# A Nanobody on a Tyrosine-Rich Helical Face of Cmr5

## The two chains

The target is Cmr5, a protein of the type III-B CRISPR effector complex; the sequence shown may be only one domain of it.

Target sequence: MNLEYEAAKTAHYIVKECEQGGISSREVENVITKTLGVLQENGIYGCIIYLYSLSDDKESNNIIISKLLQMLKLLGVETPVNVNDYENVLKFIIDNVCNDLEKLLMLKQLWEQTLVYARYASKARK

The binder is a nanobody, a single antibody domain that reaches its target mainly through three loops, CDR1, CDR2 and CDR3.

Starting binder sequence: QVQLVESGGGLVQPGGSLRLSCAASRSISSGYVLGWYRQAPGKERESVASHLPKGGTFYADSVKGRFTISRDNAKNTVYLQMNSLKPEDTAVYYCTTFDISRDRISWGQGTQVTVSS

Residues are numbered sequentially along each chain as shown, so the binder's numbers may differ from standard antibody schemes.

## The site

The binder covers helical surface from two stretches of the target, one near each end of its chain. The first offers E4, Y5, A8, K9, H12 and Y13; the second offers V116, Y117, R119, Y120, K123 and A124. The surface is therefore mixed: tyrosine rings and small nonpolar patches, with acidic and basic groups among them.

In the starting design, CDR2 lies over the first stretch and reaches Y117. Binder L52 touches E4, A8 and Y117, while F58 rests on Y5, A8, K9 and H12. CDR3 covers the second stretch, where binder D103 forms salt bridges with R119 and K123 but also sits near the acidic E29. From CDR1, V33 touches Y117 and Y120.

Structures and binding outcomes alike are computational predictions; nothing here was measured. Each trial changes the reference, meaning the best design so far.

## Nonpolar contacts around Y117 and Y120

Trial 1 pairs two mutations, V33L in CDR1 and L52F in CDR2. With both in the binder, it is likely a much poorer binder than the reference, which stays unchanged. V33 and L52 both touch Y117 in the reference. The model finds no dependable placement for the variant, so its contacts cannot be read. Both new side chains are larger, and crowding is a possible cause, but the pair doesn't show which mutation matters more.

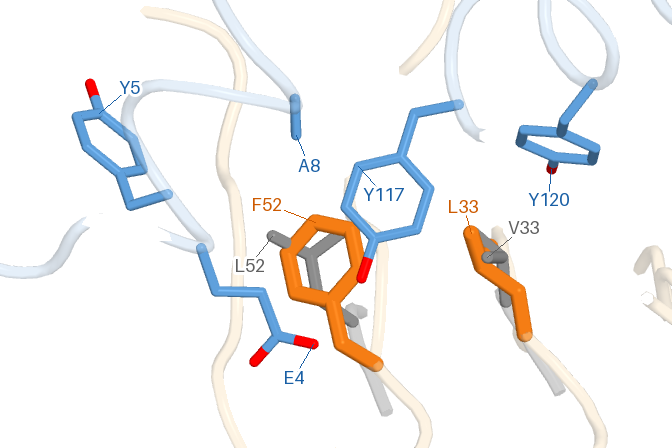
V33L and L52F near target residues E4, Y5, A8, Y117 and Y120, with the old side chains gray, the new ones orange and the target's residues blue. Dashes in these pictures mark polar contacts in a single prediction; a bond that most other predictions lack is treated as absent in the text.

Trial 2 makes one mutation in CDR3, F98Y. Predicted binding to the target, given F98Y, rises, and the variant becomes the reference. F98 lies against Y120 and K123. Y98 keeps the contact with Y120, gives up the one with K123, and hydrogen-bonds to R119. The likely benefit is that tyrosine remains aromatic while adding a polar group that R119 can use.

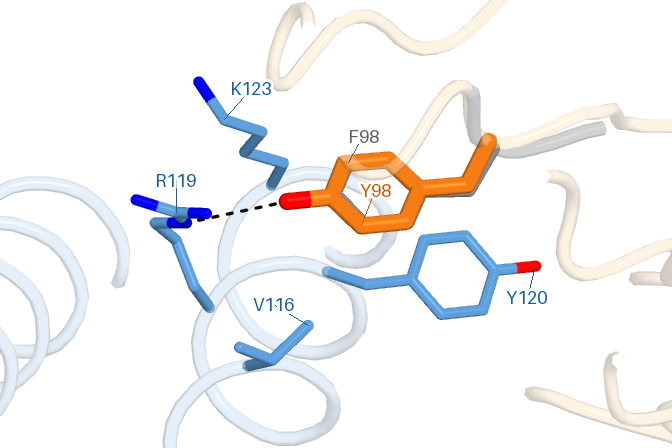
F98Y near target residues V116, R119, Y120 and K123.

Trial 3 combines P53L in CDR2 with I100V in CDR3. Built from the reference, this variant is predicted to be the stronger binder, and both mutations are carried forward. P53 only touches Y117. L53 keeps that contact, and its backbone now hydrogen-bonds to E4 and Y117. Proline has no backbone NH to give, so replacing it may help here. V100 still rests on V116 despite being smaller. The gain belongs to the pair, as neither mutation is tested alone.

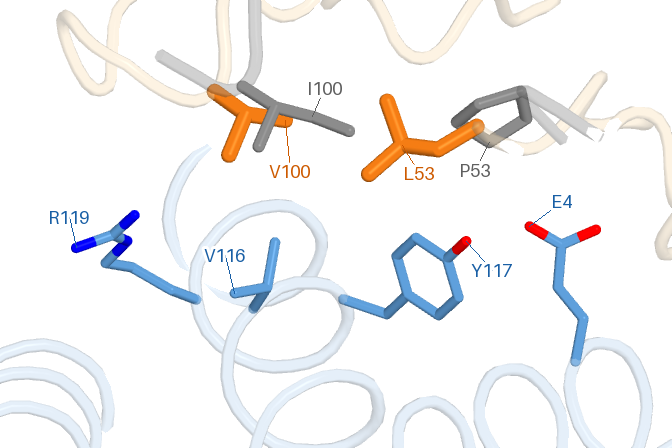
P53L and I100V near target residues E4, V116, Y117 and R119.

Trial 4 returns to V33L, now joined by F58N in CDR2. When you put both into the binder, predicted affinity for the target falls sharply, and the reference is kept. L33 still touches Y117 and Y120. At position 58 the change is plain: F58 covers Y5, A8, K9 and H12, whereas N58 makes only marginal contact with the first three and none with H12. A small polar side chain probably cannot replace the broad ring, though V33L may also contribute.

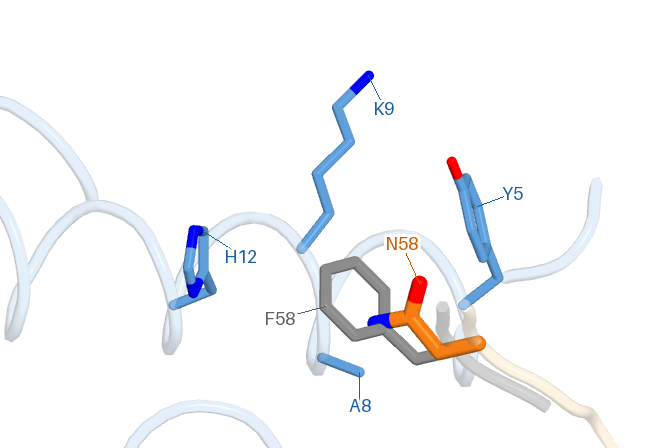
F58N near target residues Y5, A8, K9 and H12.

## The charged end of CDR3 and the CDR2 core

Trial 5 joins L53M in CDR2 to D103S in CDR3. Bearing both substitutions, the binder is predicted to bind the target far less strongly, so neither is kept. M53 retains its backbone hydrogen bond to E4 but loses both the bond and the nonpolar contact to Y117. S103 hydrogen-bonds to R119 and, through its backbone, to K123, but the salt bridges of D103 are gone. Losing the negative charge opposite two basic residues is a plausible cause, alongside the weaker hold on Y117.

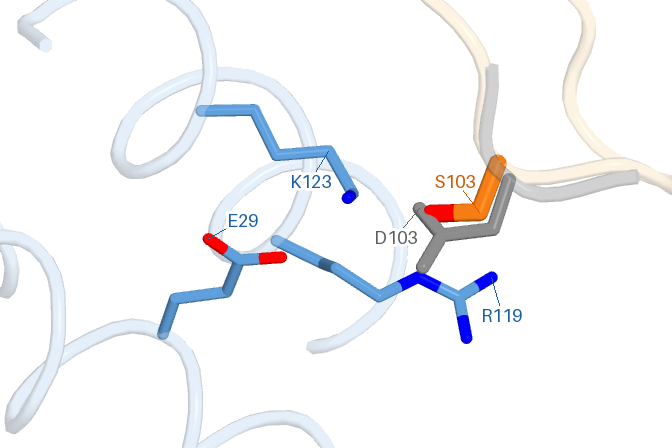
D103S near target residues E29, R119 and K123.

Trial 6 combines F58Y in CDR2 with D103Q in CDR3. Taken together, the verdict is a large predicted loss, and the reference stands. Y58 touches the same four residues as F58, so the contacts show no fault there. Q103 stays against R119 and hydrogen-bonds to it, with a backbone bond to K123. It is uncharged, however, and cannot form the salt bridges of D103, which may explain much of the fall.

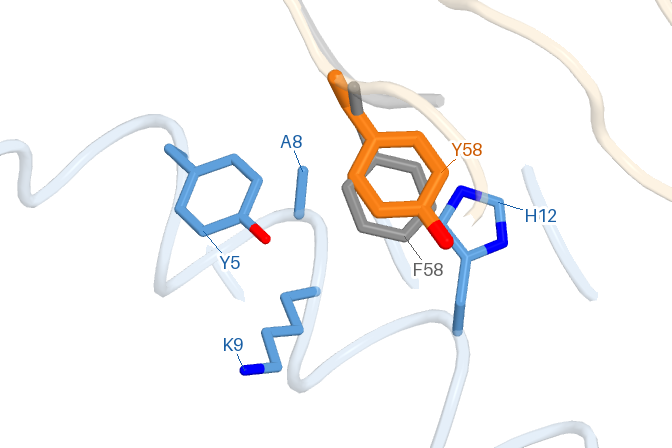
F58Y near target residues Y5, A8, K9 and H12.

Trial 7 pairs L52M in CDR2 with Y98D in CDR3. This is likely a much poorer binder than the reference, and it is set aside. The reference has L52 against E4, A8 and Y117, and Y98 against Y120 with a hydrogen bond to R119. No trustworthy arrangement emerges for the variant. Aspartate does lack the ring that rests on Y120, a reasonable suspect, but the two effects cannot be separated.

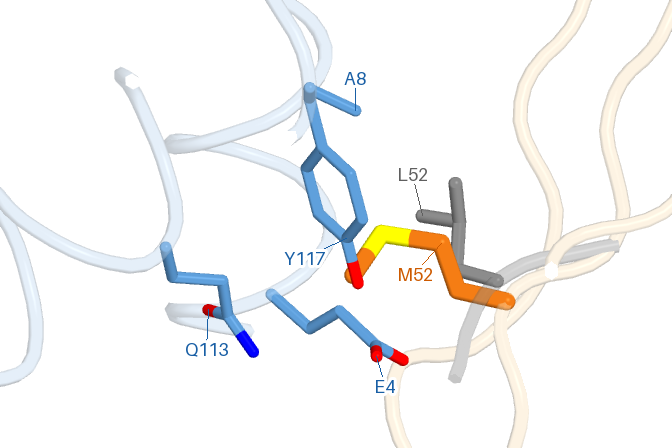
L52M, laid onto the earlier design's pose, near target residues E4, A8, Q113 and Y117.

Trial 8 tests position 52 by itself, with L52I. Predicted binding to the target, given L52I, drops steeply, and L52 remains. I52 still touches E4, A8 and Y117. The differences lie elsewhere: binder Y37 no longer reaches Y120, and I105 no longer reaches K123. Isoleucine is as greasy as leucine but branches closer to the backbone, so shape rather than polarity may be what counts. The contacts alone don't account for so large a loss.

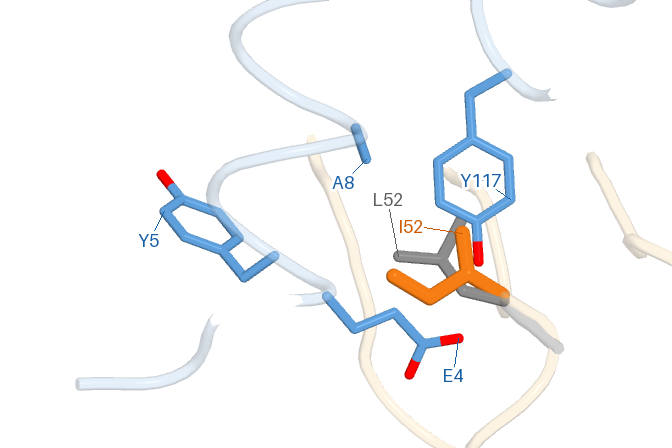
L52I near target residues E4, Y5, A8 and Y117.

Trial 9 places two tryptophans in CDR3, V100W and D103W. The variant is built from the reference and is predicted to be a far weaker binder, so the reference holds. V100 is a small side chain on V116, and D103 is the acid facing R119 and K123. The modelled complex is too uncertain to show what the tryptophans touch. Added bulk and the lost charge are both likely problems.

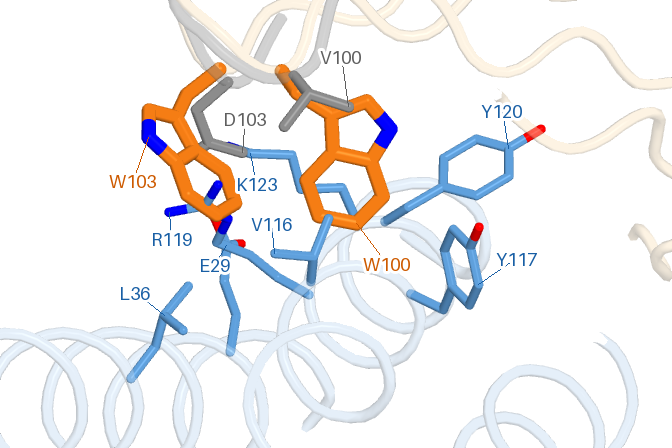
V100W and D103W, laid onto the earlier design's pose, near target residues E29, L36, V116, Y117, R119, Y120 and K123.

Trial 10 brings back F58Y, this time with D103E. When you put both into the binder, predicted affinity for the target falls sharply, and neither goes forward. Y58 again matches the contacts of F58. E103 keeps the negative charge and the salt bridge with R119, but not the one with K123, to which only its backbone now bonds. The longer acid may suit this spot less well, yet F58Y could share the blame.

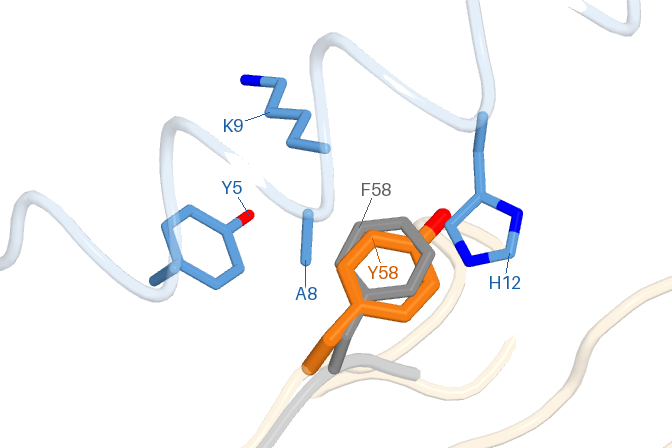
F58Y, here tested alongside D103E, near target residues Y5, A8, K9 and H12.

## The CDR2 turn facing E4

Trial 11 combines G56S in CDR2 with V100P in CDR3. Bearing both substitutions, the binder is predicted to bind the target more strongly, and it becomes the reference. G56 offers only a backbone hydrogen bond to E4. S56 keeps it, adds side-chain hydrogen bonds to N2 and E4, and rests against E4. P100 gives up V100's contact with V116 but gains a backbone hydrogen bond to R119. Serine's hydroxyl is a likely source of benefit, though the gain cannot be divided between the two mutations.

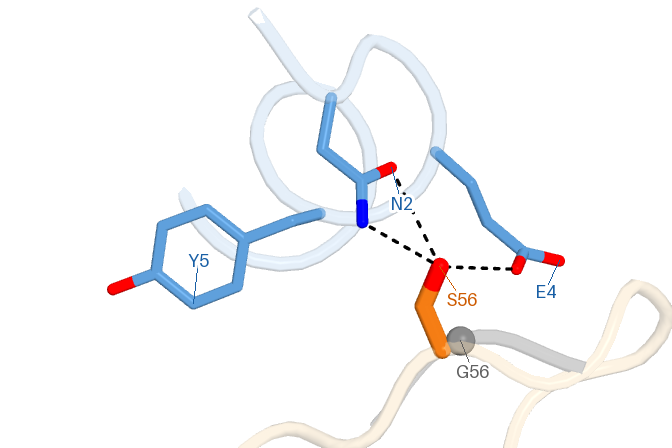
G56S near target residues N2, E4 and Y5.

Trial 12 changes one residue of the same turn, K54G. The verdict is neutral: predicted binding is about level, and the reference keeps K54. The lysine side chain lies against E4, while its backbone hydrogen-bonds to the same residue. G54 keeps only the backbone bond. This suggests that the lysine side chain, despite its favorable charge near E4, adds little overall.

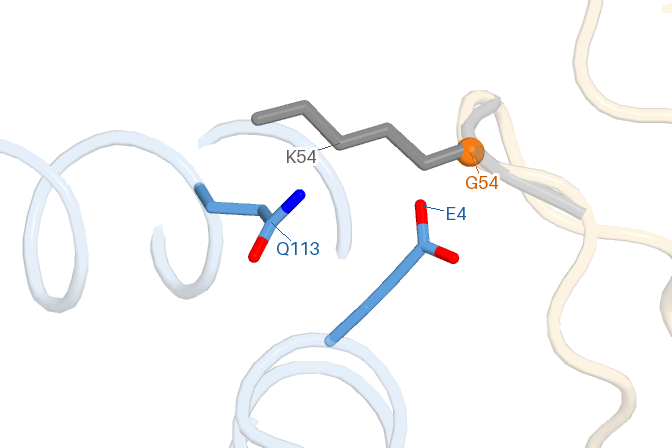
K54G near target residues E4 and Q113.

Trial 13 tries K54N at that position. It is likely a poorer binder than the reference, and K54 stays. N54 keeps the backbone bond and the contact with E4, and adds a side-chain hydrogen bond to it. Meanwhile G55 loses its backbone bond to E4, and S56 loses both of its own. The new polar group may be disturbing neighbors that already satisfy this acid.

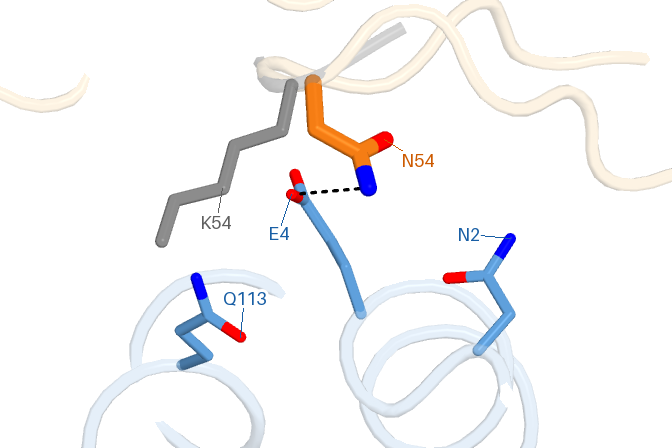
K54N near target residues N2, E4 and Q113.

## From the first helix across to Y117 and Y120

Trial 14 joins L52F in CDR2 to D103Y in CDR3. Predicted binding to the target, given both, drops steeply, and the reference is retained. F52 touches the same residues as L52. Y103 still lies against R119, but both salt bridges vanish, along with the L53 backbone bond to Y117 and the Y98 bond to R119. An aromatic ring does not replace the acid's charge, a likely part of the loss.

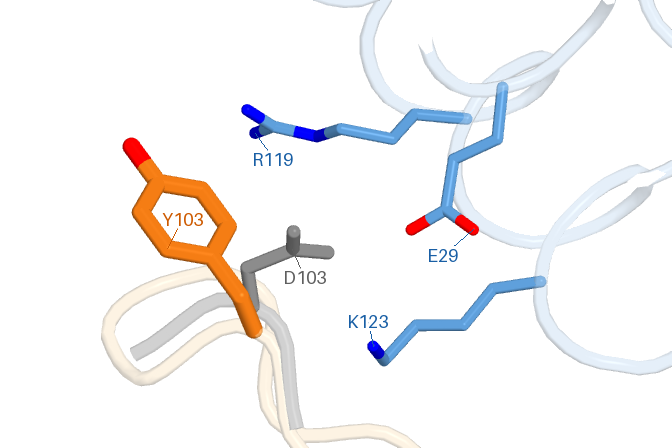
D103Y near target residues E29, R119 and K123.

Trial 15 makes the single mutation F58W. Built from the reference, this variant is predicted to be neither stronger nor weaker, to a close approximation, so F58 is kept. W58 covers Y5, A8, K9 and H12, just as F58 does. Another large aromatic side chain appears to do the same work, with no evident profit from its extra size.

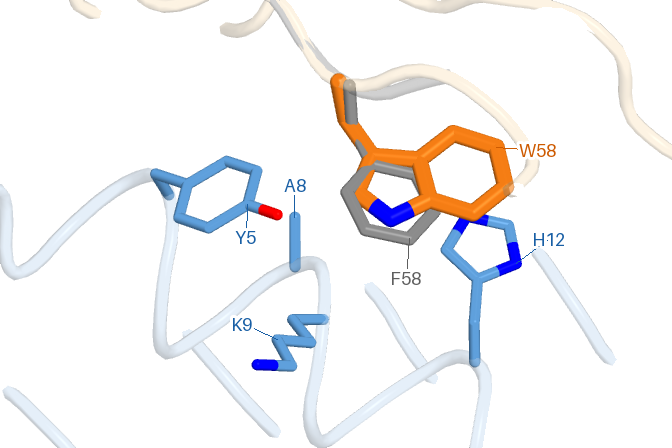
F58W near target residues Y5, A8, K9 and H12.

Trial 16 pairs L53H with S56G, both in CDR2. When you put them into the binder, predicted affinity for the target falls sharply, and both are dropped. H53 still touches Y117 and gains a side-chain hydrogen bond to it, but loses its backbone bond there. G56 keeps its backbone bond to E4 and gives up the side-chain bonds to N2 and E4. Lost serine contacts probably contribute, but the share due to histidine is unknown.

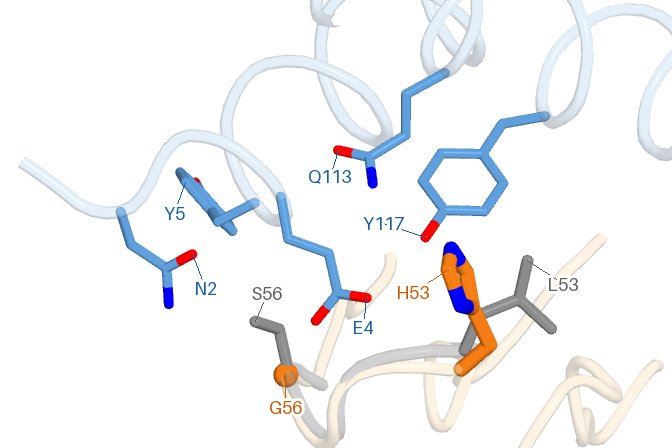
L53H and S56G near target residues N2, E4, Y5, Q113 and Y117.

Trial 17 combines L53W in CDR2 with T96L in CDR3. Bearing both substitutions, the binder is predicted to bind the target less strongly, and the reference is unchanged. W53 reaches V116 as well as Y117 but loses the backbone bond to Y117. L96 touches Y120 without the hydrogen bond that T96 makes. Added nonpolar contact apparently does not repay the lost polar ones.

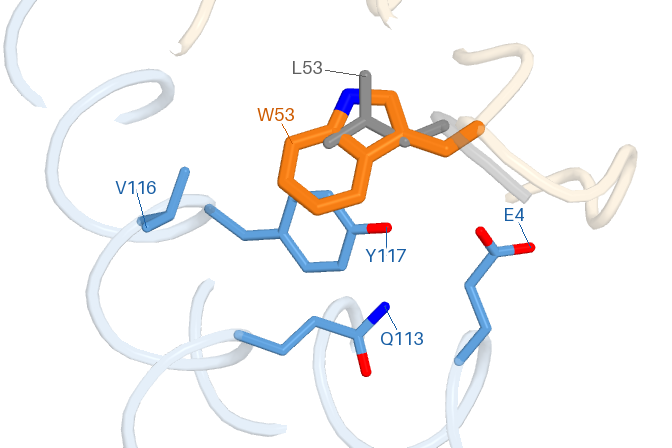
L53W near target residues E4, Q113, V116 and Y117.

## The resulting interface

The overall best is the design from trial 11. It differs from the start by P53L, G56S, F98Y and I100P, and is predicted to bind far better than the start.

Final binder sequence: QVQLVESGGGLVQPGGSLRLSCAASRSISSGYVLGWYRQAPGKERESVASHLLKGSTFYADSVKGRFTISRDNAKNTVYLQMNSLKPEDTAVYYCTTYDPSRDRISWGQGTQVTVSS

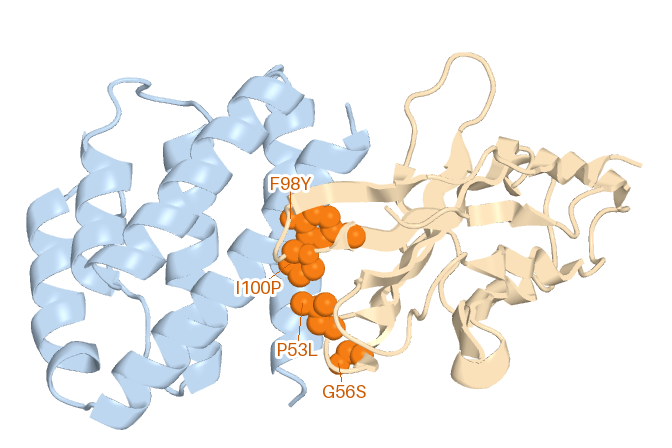
The whole final complex, with the target pale blue, the binder pale orange and the side chains that differ from the start shown as orange spheres.

## What this target wants from a binder

Over Y5, A8, K9 and H12, the predictions favor a broad aromatic side chain at position 58. Phenylalanine and tryptophan serve about equally; tyrosine remains unresolved because it was tried only beside changes to D103. A small polar residue is best avoided.

Against E4, A8 and Y117, they favor leucine at position 52. Isoleucine alone is costly, and the variants with phenylalanine or methionine also fare badly, though always with a second mutation. Leucine at 53 looks useful for its contact and backbone bond with Y117; the methionine, histidine and tryptophan variants all lose that bond, but none was tested alone.

Around E4, a compact turn with free backbone groups is favored, with serine at 56 a promising addition. Position 54 tolerates glycine, while asparagine is less suitable.

Beside R119 and K123, keeping aspartate at 103 is the cautious choice. Every replacement coincides with a large predicted loss, even glutamate, but always in a pair. Tyrosine at 98 suits Y120 and R119 together. Position 100 accepts proline in the best design, so contact with V116 seems dispensable; tryptophan there is a risk.

Overall, the predictions favor well-fitted nonpolar and aromatic contacts framed by precise polar ones. Extra bulk, or one more hydrogen bond, is poor value when it disturbs those already in place.